A minibinder against archaeal ribosomal protein eS24

The starting design was a 71-residue, four-helix minibinder set against an arginine-rich surface of small ribosomal subunit protein eS24 from a Thermoprotei archaeon. All structures and binding effects described here were computed, not measured.

Target: MSSPKWTFEITKERENKLIGRKELLVLIKHVGMGTPARYEVRERIAKAFNIPIDLVYVRSLRTEYGKGESIAEVHIYNDPKRALAFEPEHIRIRNLPPEERKKVLEAKRRG

Starting design: QTFAKRADRILTGIGDDDEVIEILKEIMDNMGMSAEEIADALKAFIEENGPMDDEDEADLKKVKELLAKLQ

This is the structural model for those sequences.
């Protein structure tokens, strides 16, 4: 926590007032390691903004050629109801740790 | 936009081939889309707000495999 292995920088920020969310373009530097998982990026962004994690969603996470860097598009909602209304369900599920993702998908199929 | 809702259902349903196949058949029957048109539209849906990542590419590959079974 105090010495993370990867760093990030917000390179672009836009407010979408119609939806009620902030849209970030985030450069992630992870030289010497693999691309961080979406949920790891989600947690770090939520912590950096000091906000509940259920407001933050990593929409996309792509490693740039040239190795050691990735670009993420991150959405930060004003409230959880907005996130549920506007963030596609498959994206919300992808933002979960693998074990939670599996449990959610099994629950949807079976009840 | 009804395709966007179905695309979201497809991507949520990855891992349950029967569920995804059922949705794909609905699109073919109700919207008159070919397998190629569905794959292209799904790719466009995924890319709407950013480039595809590795997980997106794996999902699209899986859907294309299921579409091939329906042709």
């Amino acid at each position: 926590m105090s010495s993370p292995k990867w760093t990030f920088e917000i390179t672009k920020e836009r407010e979408n007032k119609l939806i009620g969310r902030k849209e970030l373009l985030v450069l992630i530097k992870h030289v010497g390691m693999g691309t961080p998982a979406r949920y790891e990026v989600r947690e770090r962004i939520a912590k950096a903004f000091n906000i509940p994690i259920d407001l933050v969603y990593v929409r996309s996470l792509r490693t740039e050629y040239g190795k050691g860097e990735s670009i993420a598009e991150v959405h930060i909602y004003n409230d959880p109801k907005r996130a549920l209304a506007f963030e596609p369900e498959h994206i919300r599920i992808r933002n979960l740790p693998p074990e939670e993702r599996k449990k959610v998908l099994e629950a949807k199929r079976r009840g | 936009q009804t395709f966007a809702k179905r695309a979201d259902r497809i991507l949520t349903g990855i891992g349950d081939d029967d569920e995804v196949i059922e949705i794909l058949k609905e699109i073919m029957d109700n919207m008159g889309m070919s397998a190629e048109e569905i794959a292209d539209a799904l790719k466009a849906f995924i890319e709407e707000n950013g480039p595809m990542d590795d997980e997106d590419e794996a999902d699209l590959k899986k859907v294309k495999e299921l579409l091939a079974k329906l042709q």

Binder helices 1 and 3 met the target around H90, while acidic residues in helix 4 and the preceding loop paired with target R38, R94 and R101. Each round modified the incumbent, the best design so far.

Round 1 made the replacements D8→H, G50→R and E55→D. D8 had hydrogen-bonded to target E89 and H90, G50 had grazed target E73, and E55 had formed salt bridges with target R38, R94 and R101. Following these changes, the target was predicted to be bound worse than by the incumbent. No reliable pose emerged, though the shorter aspartate may have reached the arginines less well.

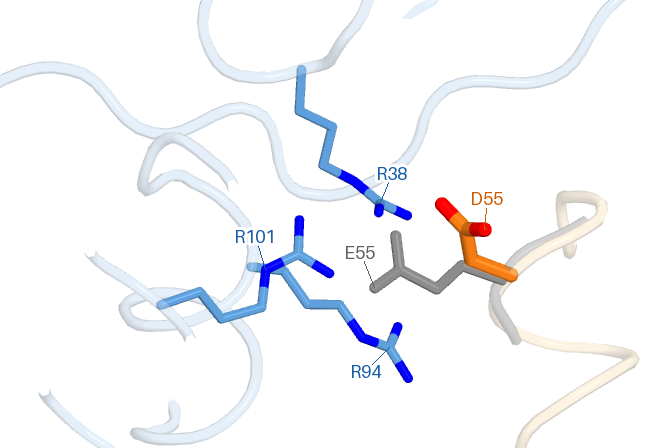
E55→D overlaid on the earlier pose near target R38, R94 and R101, with the old side chain gray, the new one orange and target residues blue. The close-ups each come from a single predicted structure, whose polar contacts are dashed; the text follows the consensus of the predictions, so the two can differ.

Round 2 tested D16→N, E19→Q and E48→L. D16 had paired with target R109, E19 had brushed it, and E48 had no steady contact. In a word, the prediction was neutral. The pose was uncertain, leaving the tolerance of these lost charges unexplained, and the starting design stayed.

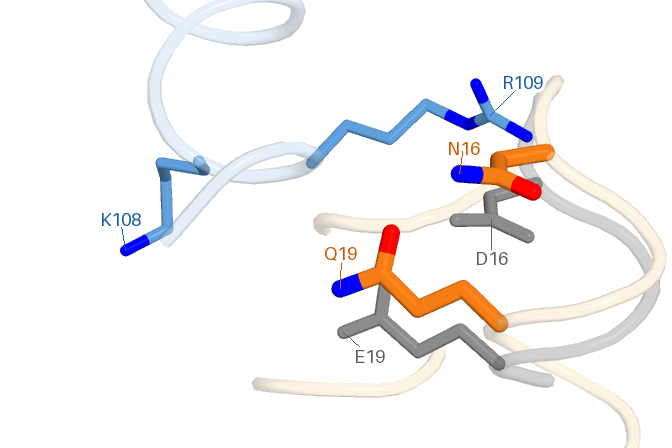
D16→N and E19→Q near target K108 and R109.

Round 3 combined L11→T, N49→D and M52→E. L11 had rested against target H90 and N49 against target R59, while M52 had skimmed target R62. The variant's predicted grip was looser than before. Without a dependable pose, lost packing on H90 was only one possible cause.

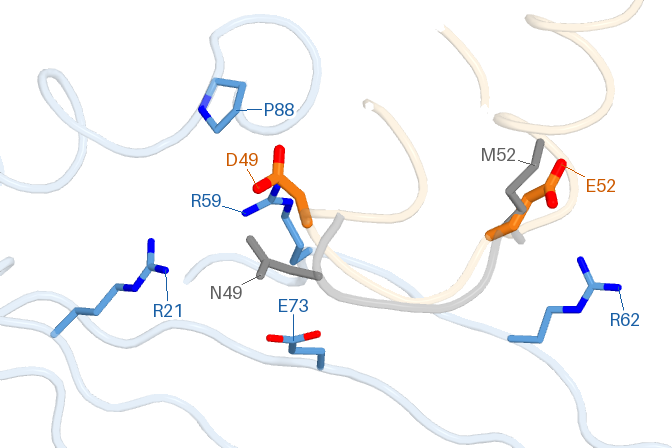
N49→D and M52→E overlaid on the earlier pose near target R21, R59 and R62.

Round 4 introduced G15→E, D29→E and I46→S. Only G15, in a loop, had touched the target, lightly at R109. With these replacements, the target was predicted to be bound far better, and the variant became the incumbent. S46 made a backbone hydrogen bond to target R59, and neither glutamate found a steady partner. Added negative charge may have suited the basic target, but no single replacement could be credited.

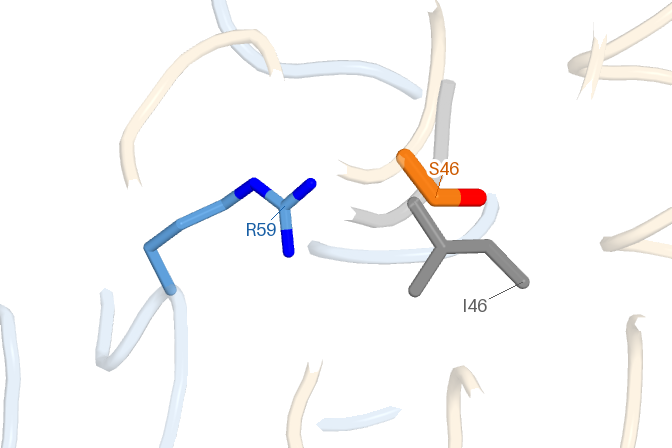
I46→S beside target R59.

Round 5 tested N49→V, D53→L and E55→D. N49 had lain loosely by target R21, R59, E73 and H75. D53 had paired with target R38 and hydrogen-bonded to the target's L61 backbone, and E55 had bridged its arginines. In short, predicted binding was far worse. No trustworthy pose was found, but leucine could supply neither of the polar interactions of D53.

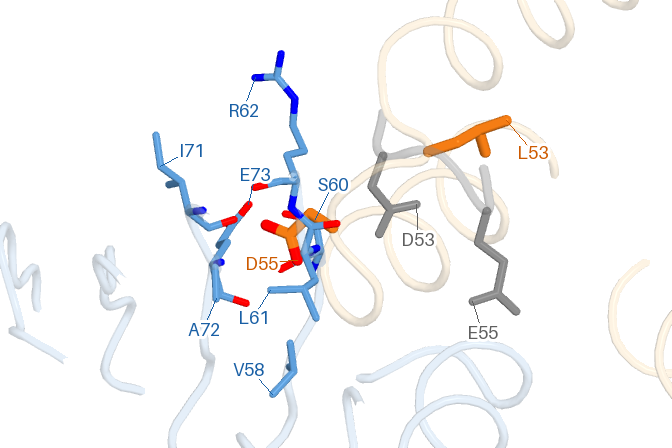
D53→L and E55→D overlaid on the earlier pose near target S60, L61 and R62.

Round 6 made S46→N, E55→L and D59→I. S46 had bonded to target R59, and both helix 4 acids had paired with target R94. The modelled grip was far looser than before. The pose was unresolved, and placing hydrocarbon against charged arginines was a plausible cause.

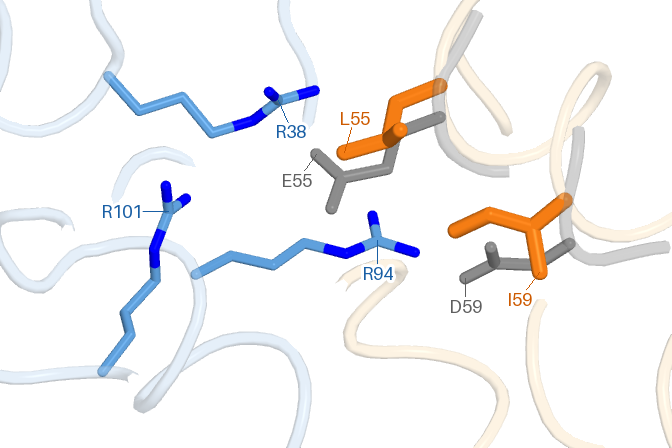
E55→L and D59→I near target R38, R94 and R101.

Round 7 tested D53→A alone, at the loop residue that engaged target R38, S60 and L61. Following this replacement, the target was predicted to be bound far worse. Although no reliable pose remained, the result matched round 5 and suggested that the carboxylate anchored this loop.

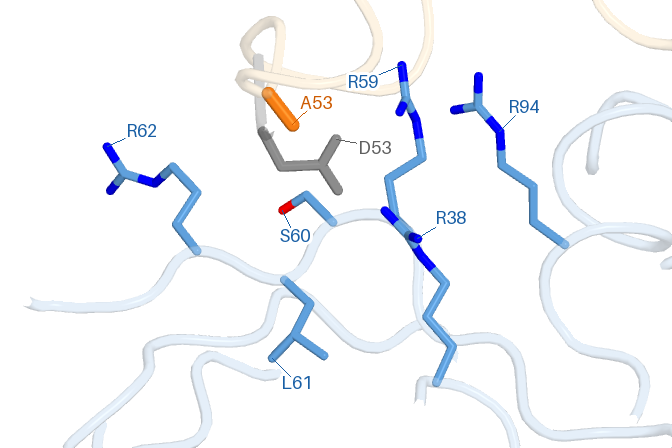
D53→A near target R38, S60 and L61.

Round 8 combined A4→P and K5→Q, at helix 1 positions without steady contacts, with S46→I, at the residue backbone-bonded to target R59. The prediction, in brief, was far better, and this variant became the incumbent. The restored I46 kept that bond, so it did not require serine. P4 and Q5 made no steady contact, but binder N49 gained hydrogen bonds to target R21, R59 and E87. This closer fit may have outweighed lost contacts from binder T12 to target H90 and from binder P51 to target R62.

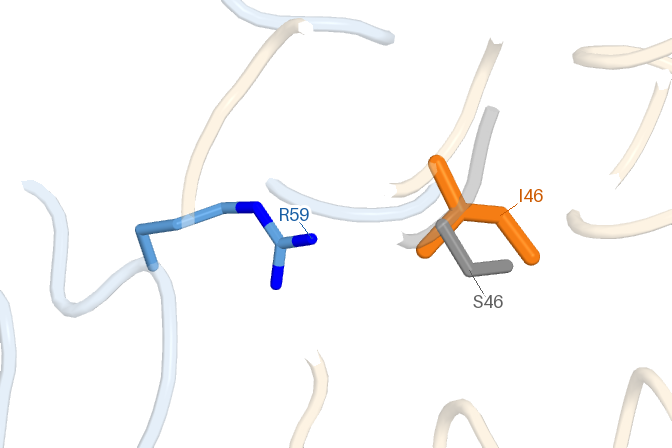
S46→I beside target R59.

Round 9 made L11→A, N49→E and M52→S. L11 had packed against target H90, N49 had held its new hydrogen bonds, and M52 had grazed target R59 and R62. The predicted grip was far looser than before. The pose was uncertain, but alanine offered less packing surface, and glutamate may have been repelled by target E87.

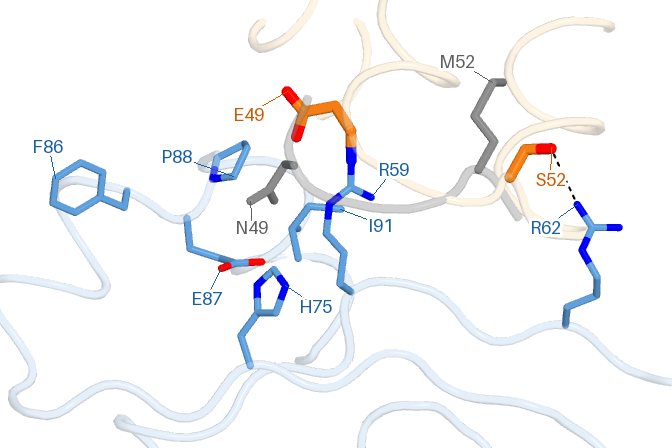
N49→E and M52→S near target R59, R62 and E87.

Round 10 tested F45→Y in helix 3, where the ring had packed against target P88 and H90. After this change, the target was predicted to be bound worse. Tyrosine only brushed those residues, and binder D8 lost its packing on target P88. The added hydroxyl probably fitted this snug site poorly.

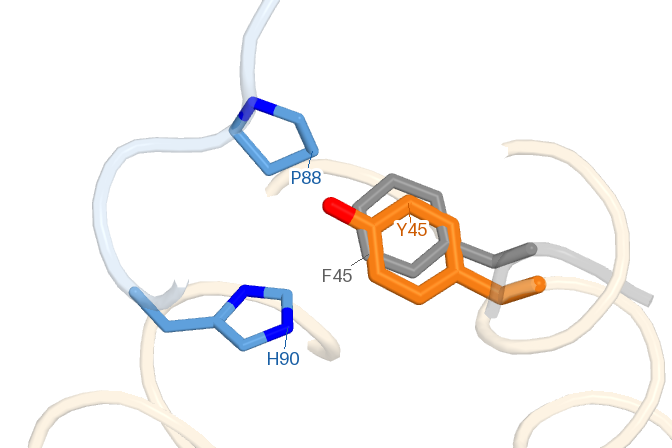
F45→Y beside target P88 and H90.

Round 11 tested G13→M, at a helix 1 position with no steady contact. In a word, the prediction was better, and the variant became the incumbent. Methionine lay against target K108 and R109, probably using the hydrocarbon portions of their side chains, and may also have steadied the helix. Binder T12 traded packing on target K108 for a hydrogen bond to the target's H90 backbone. Binder R9 gained a bond to the target's K108 backbone while approaching target R110.

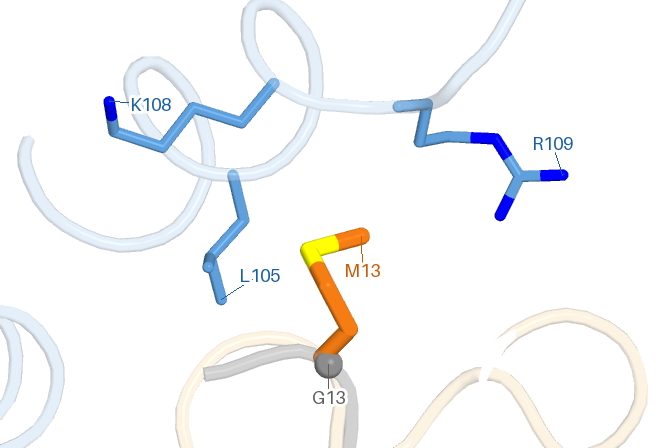
G13→M near target L105, K108 and R109.

Round 12 tested R9→Q, at the residue bonded to target K108 and close to the like charge of target R110. The predicted grip was about the same, and the incumbent stayed. Glutamine made no steady contact, while binder T12 and D16 gained packing on target K108 and R109, respectively. That packing and the relieved repulsion may have offset the lost bond.

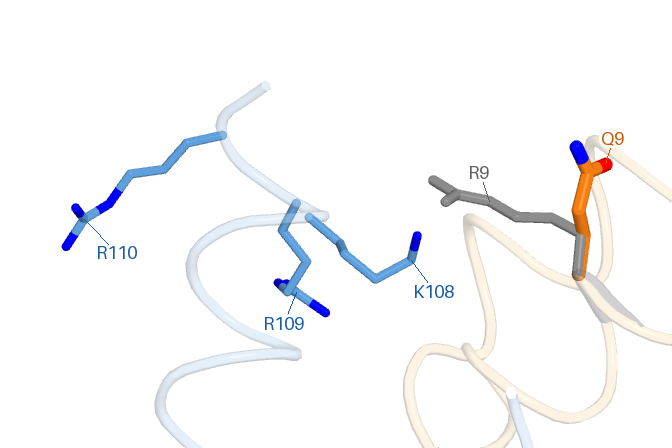
R9→Q near target K108, R109 and R110.

Round 13 combined R9→H, E19→D and P51→Q. R9 had bonded to target K108, E19 had paired with target R110, and P51 had contacted target R59 and E73. Following these replacements, the target was predicted to be bound worse. H9 lost contact, Q51 made backbone hydrogen bonds to target R59 and E73, and D19 switched to target R109. The shorter acid or a loop loosened by losing proline may have been responsible.

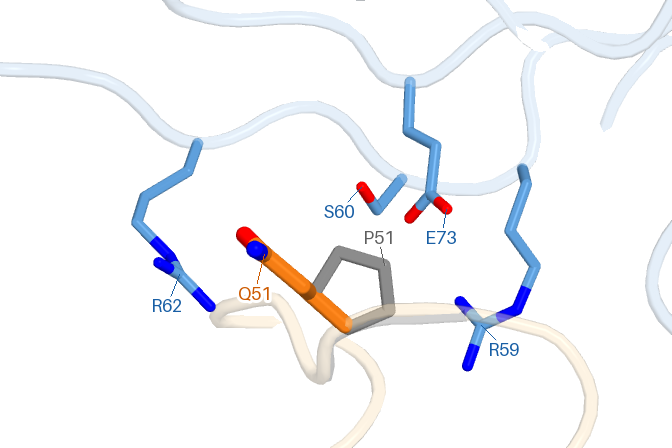
P51→Q near target R59 and E73.

Round 14 made R9→Q, E19→S and E26→D. R9 had bonded to target K108, and both helix 2 glutamates had formed salt bridges with target R110. In short, predicted binding was far worse. None of the new residues held a steady contact, and binder N49 lost its bonds to target R21 and E87. Because R9→Q alone had been neutral, the helix 2 replacements were the likelier cause.

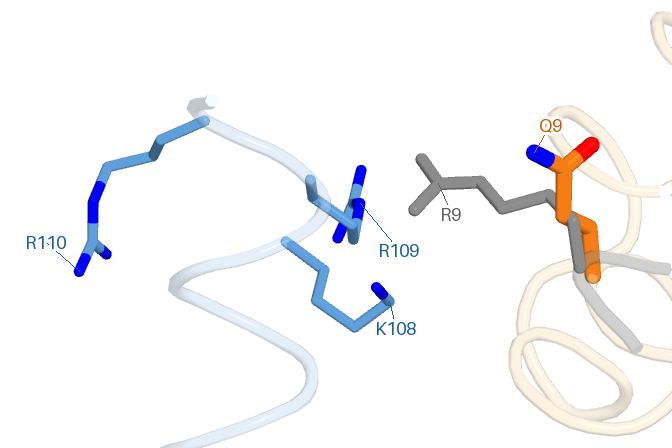
R9→Q shown with target K108, R109 and R110.

Round 15 tested T2→S, E19→V and P51→V. T2 had no steady contact, E19 had paired with target R110, and P51 had met target R59 and E73. The modelled grip was looser than before. S2 and V19 had no steady partners, and V51 made a backbone bond to target E73. Binder G50 and position 51 lost their bonds to target R59, and binder R9 lost its bond to target K108. Both the missing salt bridge and the altered loop could have contributed.

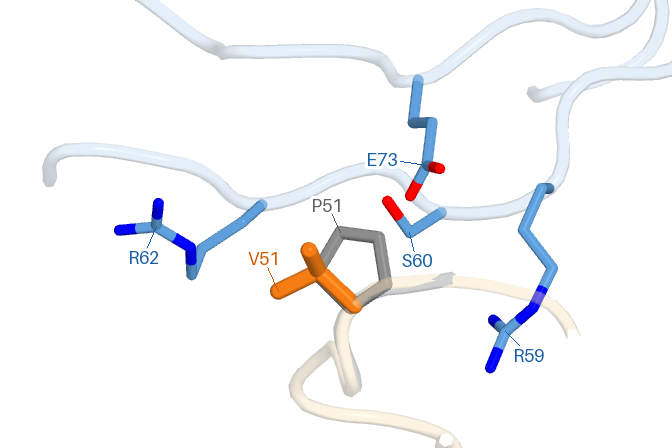
P51→V near target R59 and E73.

Round 16 tested N49→R, at the residue hydrogen-bonded to target R21, R59 and E87. With this replacement, the target was predicted to be bound far worse. Arginine kept the backbone bond to target R59 but brought a like charge close to it and lost the other bonds. Binder D8 and F45 also lost packing on target P88. Bulk and repulsion probably outweighed new contacts from binder E15 and D54.

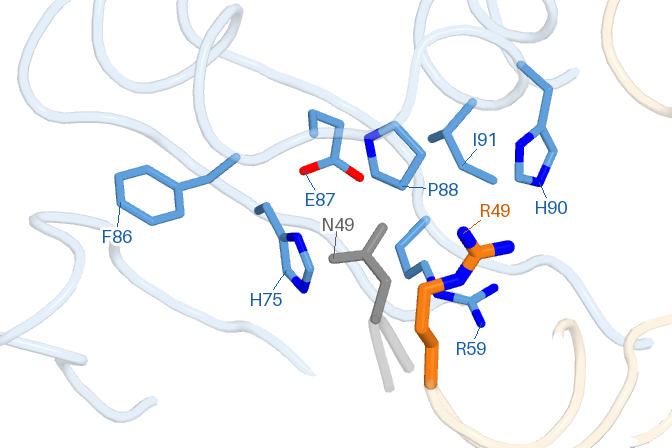
N49→R near target R59, E87 and P88.

The best design overall came from round 11 and carried A4→P, K5→Q, G13→M, G15→E and D29→E. Its interface was modelled confidently, and its predicted binding was far better than that of the starting design.

Final design: QTFPQRADRILTMIEDDDEVIEILKEIMENMGMSAEEIADALKAFIEENGPMDDEDEADLKKVKELLAKLQ

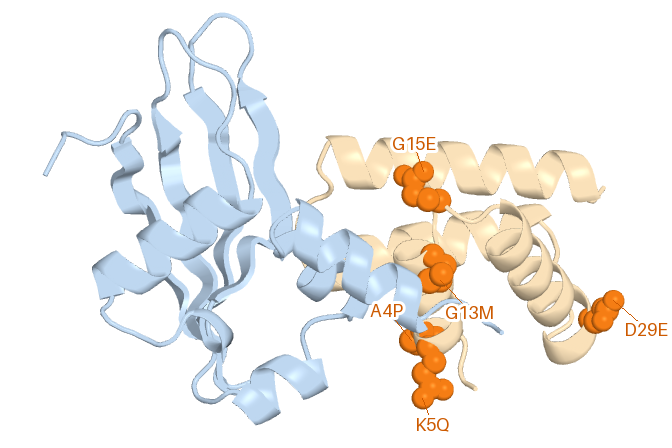
The final complex, with the target pale blue, the binder pale orange and side chains that differ from the start as orange spheres.

The predictions favored a binder that met the target's arginines with acids: D53 at target R38, E55, D56 and D59 around target R94, and E19, E22 and E26 at target R110. Of these, only D53 was tested alone. They also favored a compact amide at binder position 49, phenylalanine at 45 against target P88 and H90, and methionine at 13 along target K108 and R109. Binder D8, L11 and P51 appeared worth keeping, though they were changed only in combination, while position 9 tolerated glutamine. The computed results argued against shortening or neutralizing the acids of the final interface, adding a hydroxyl to F45, or placing a positive charge beside target R59.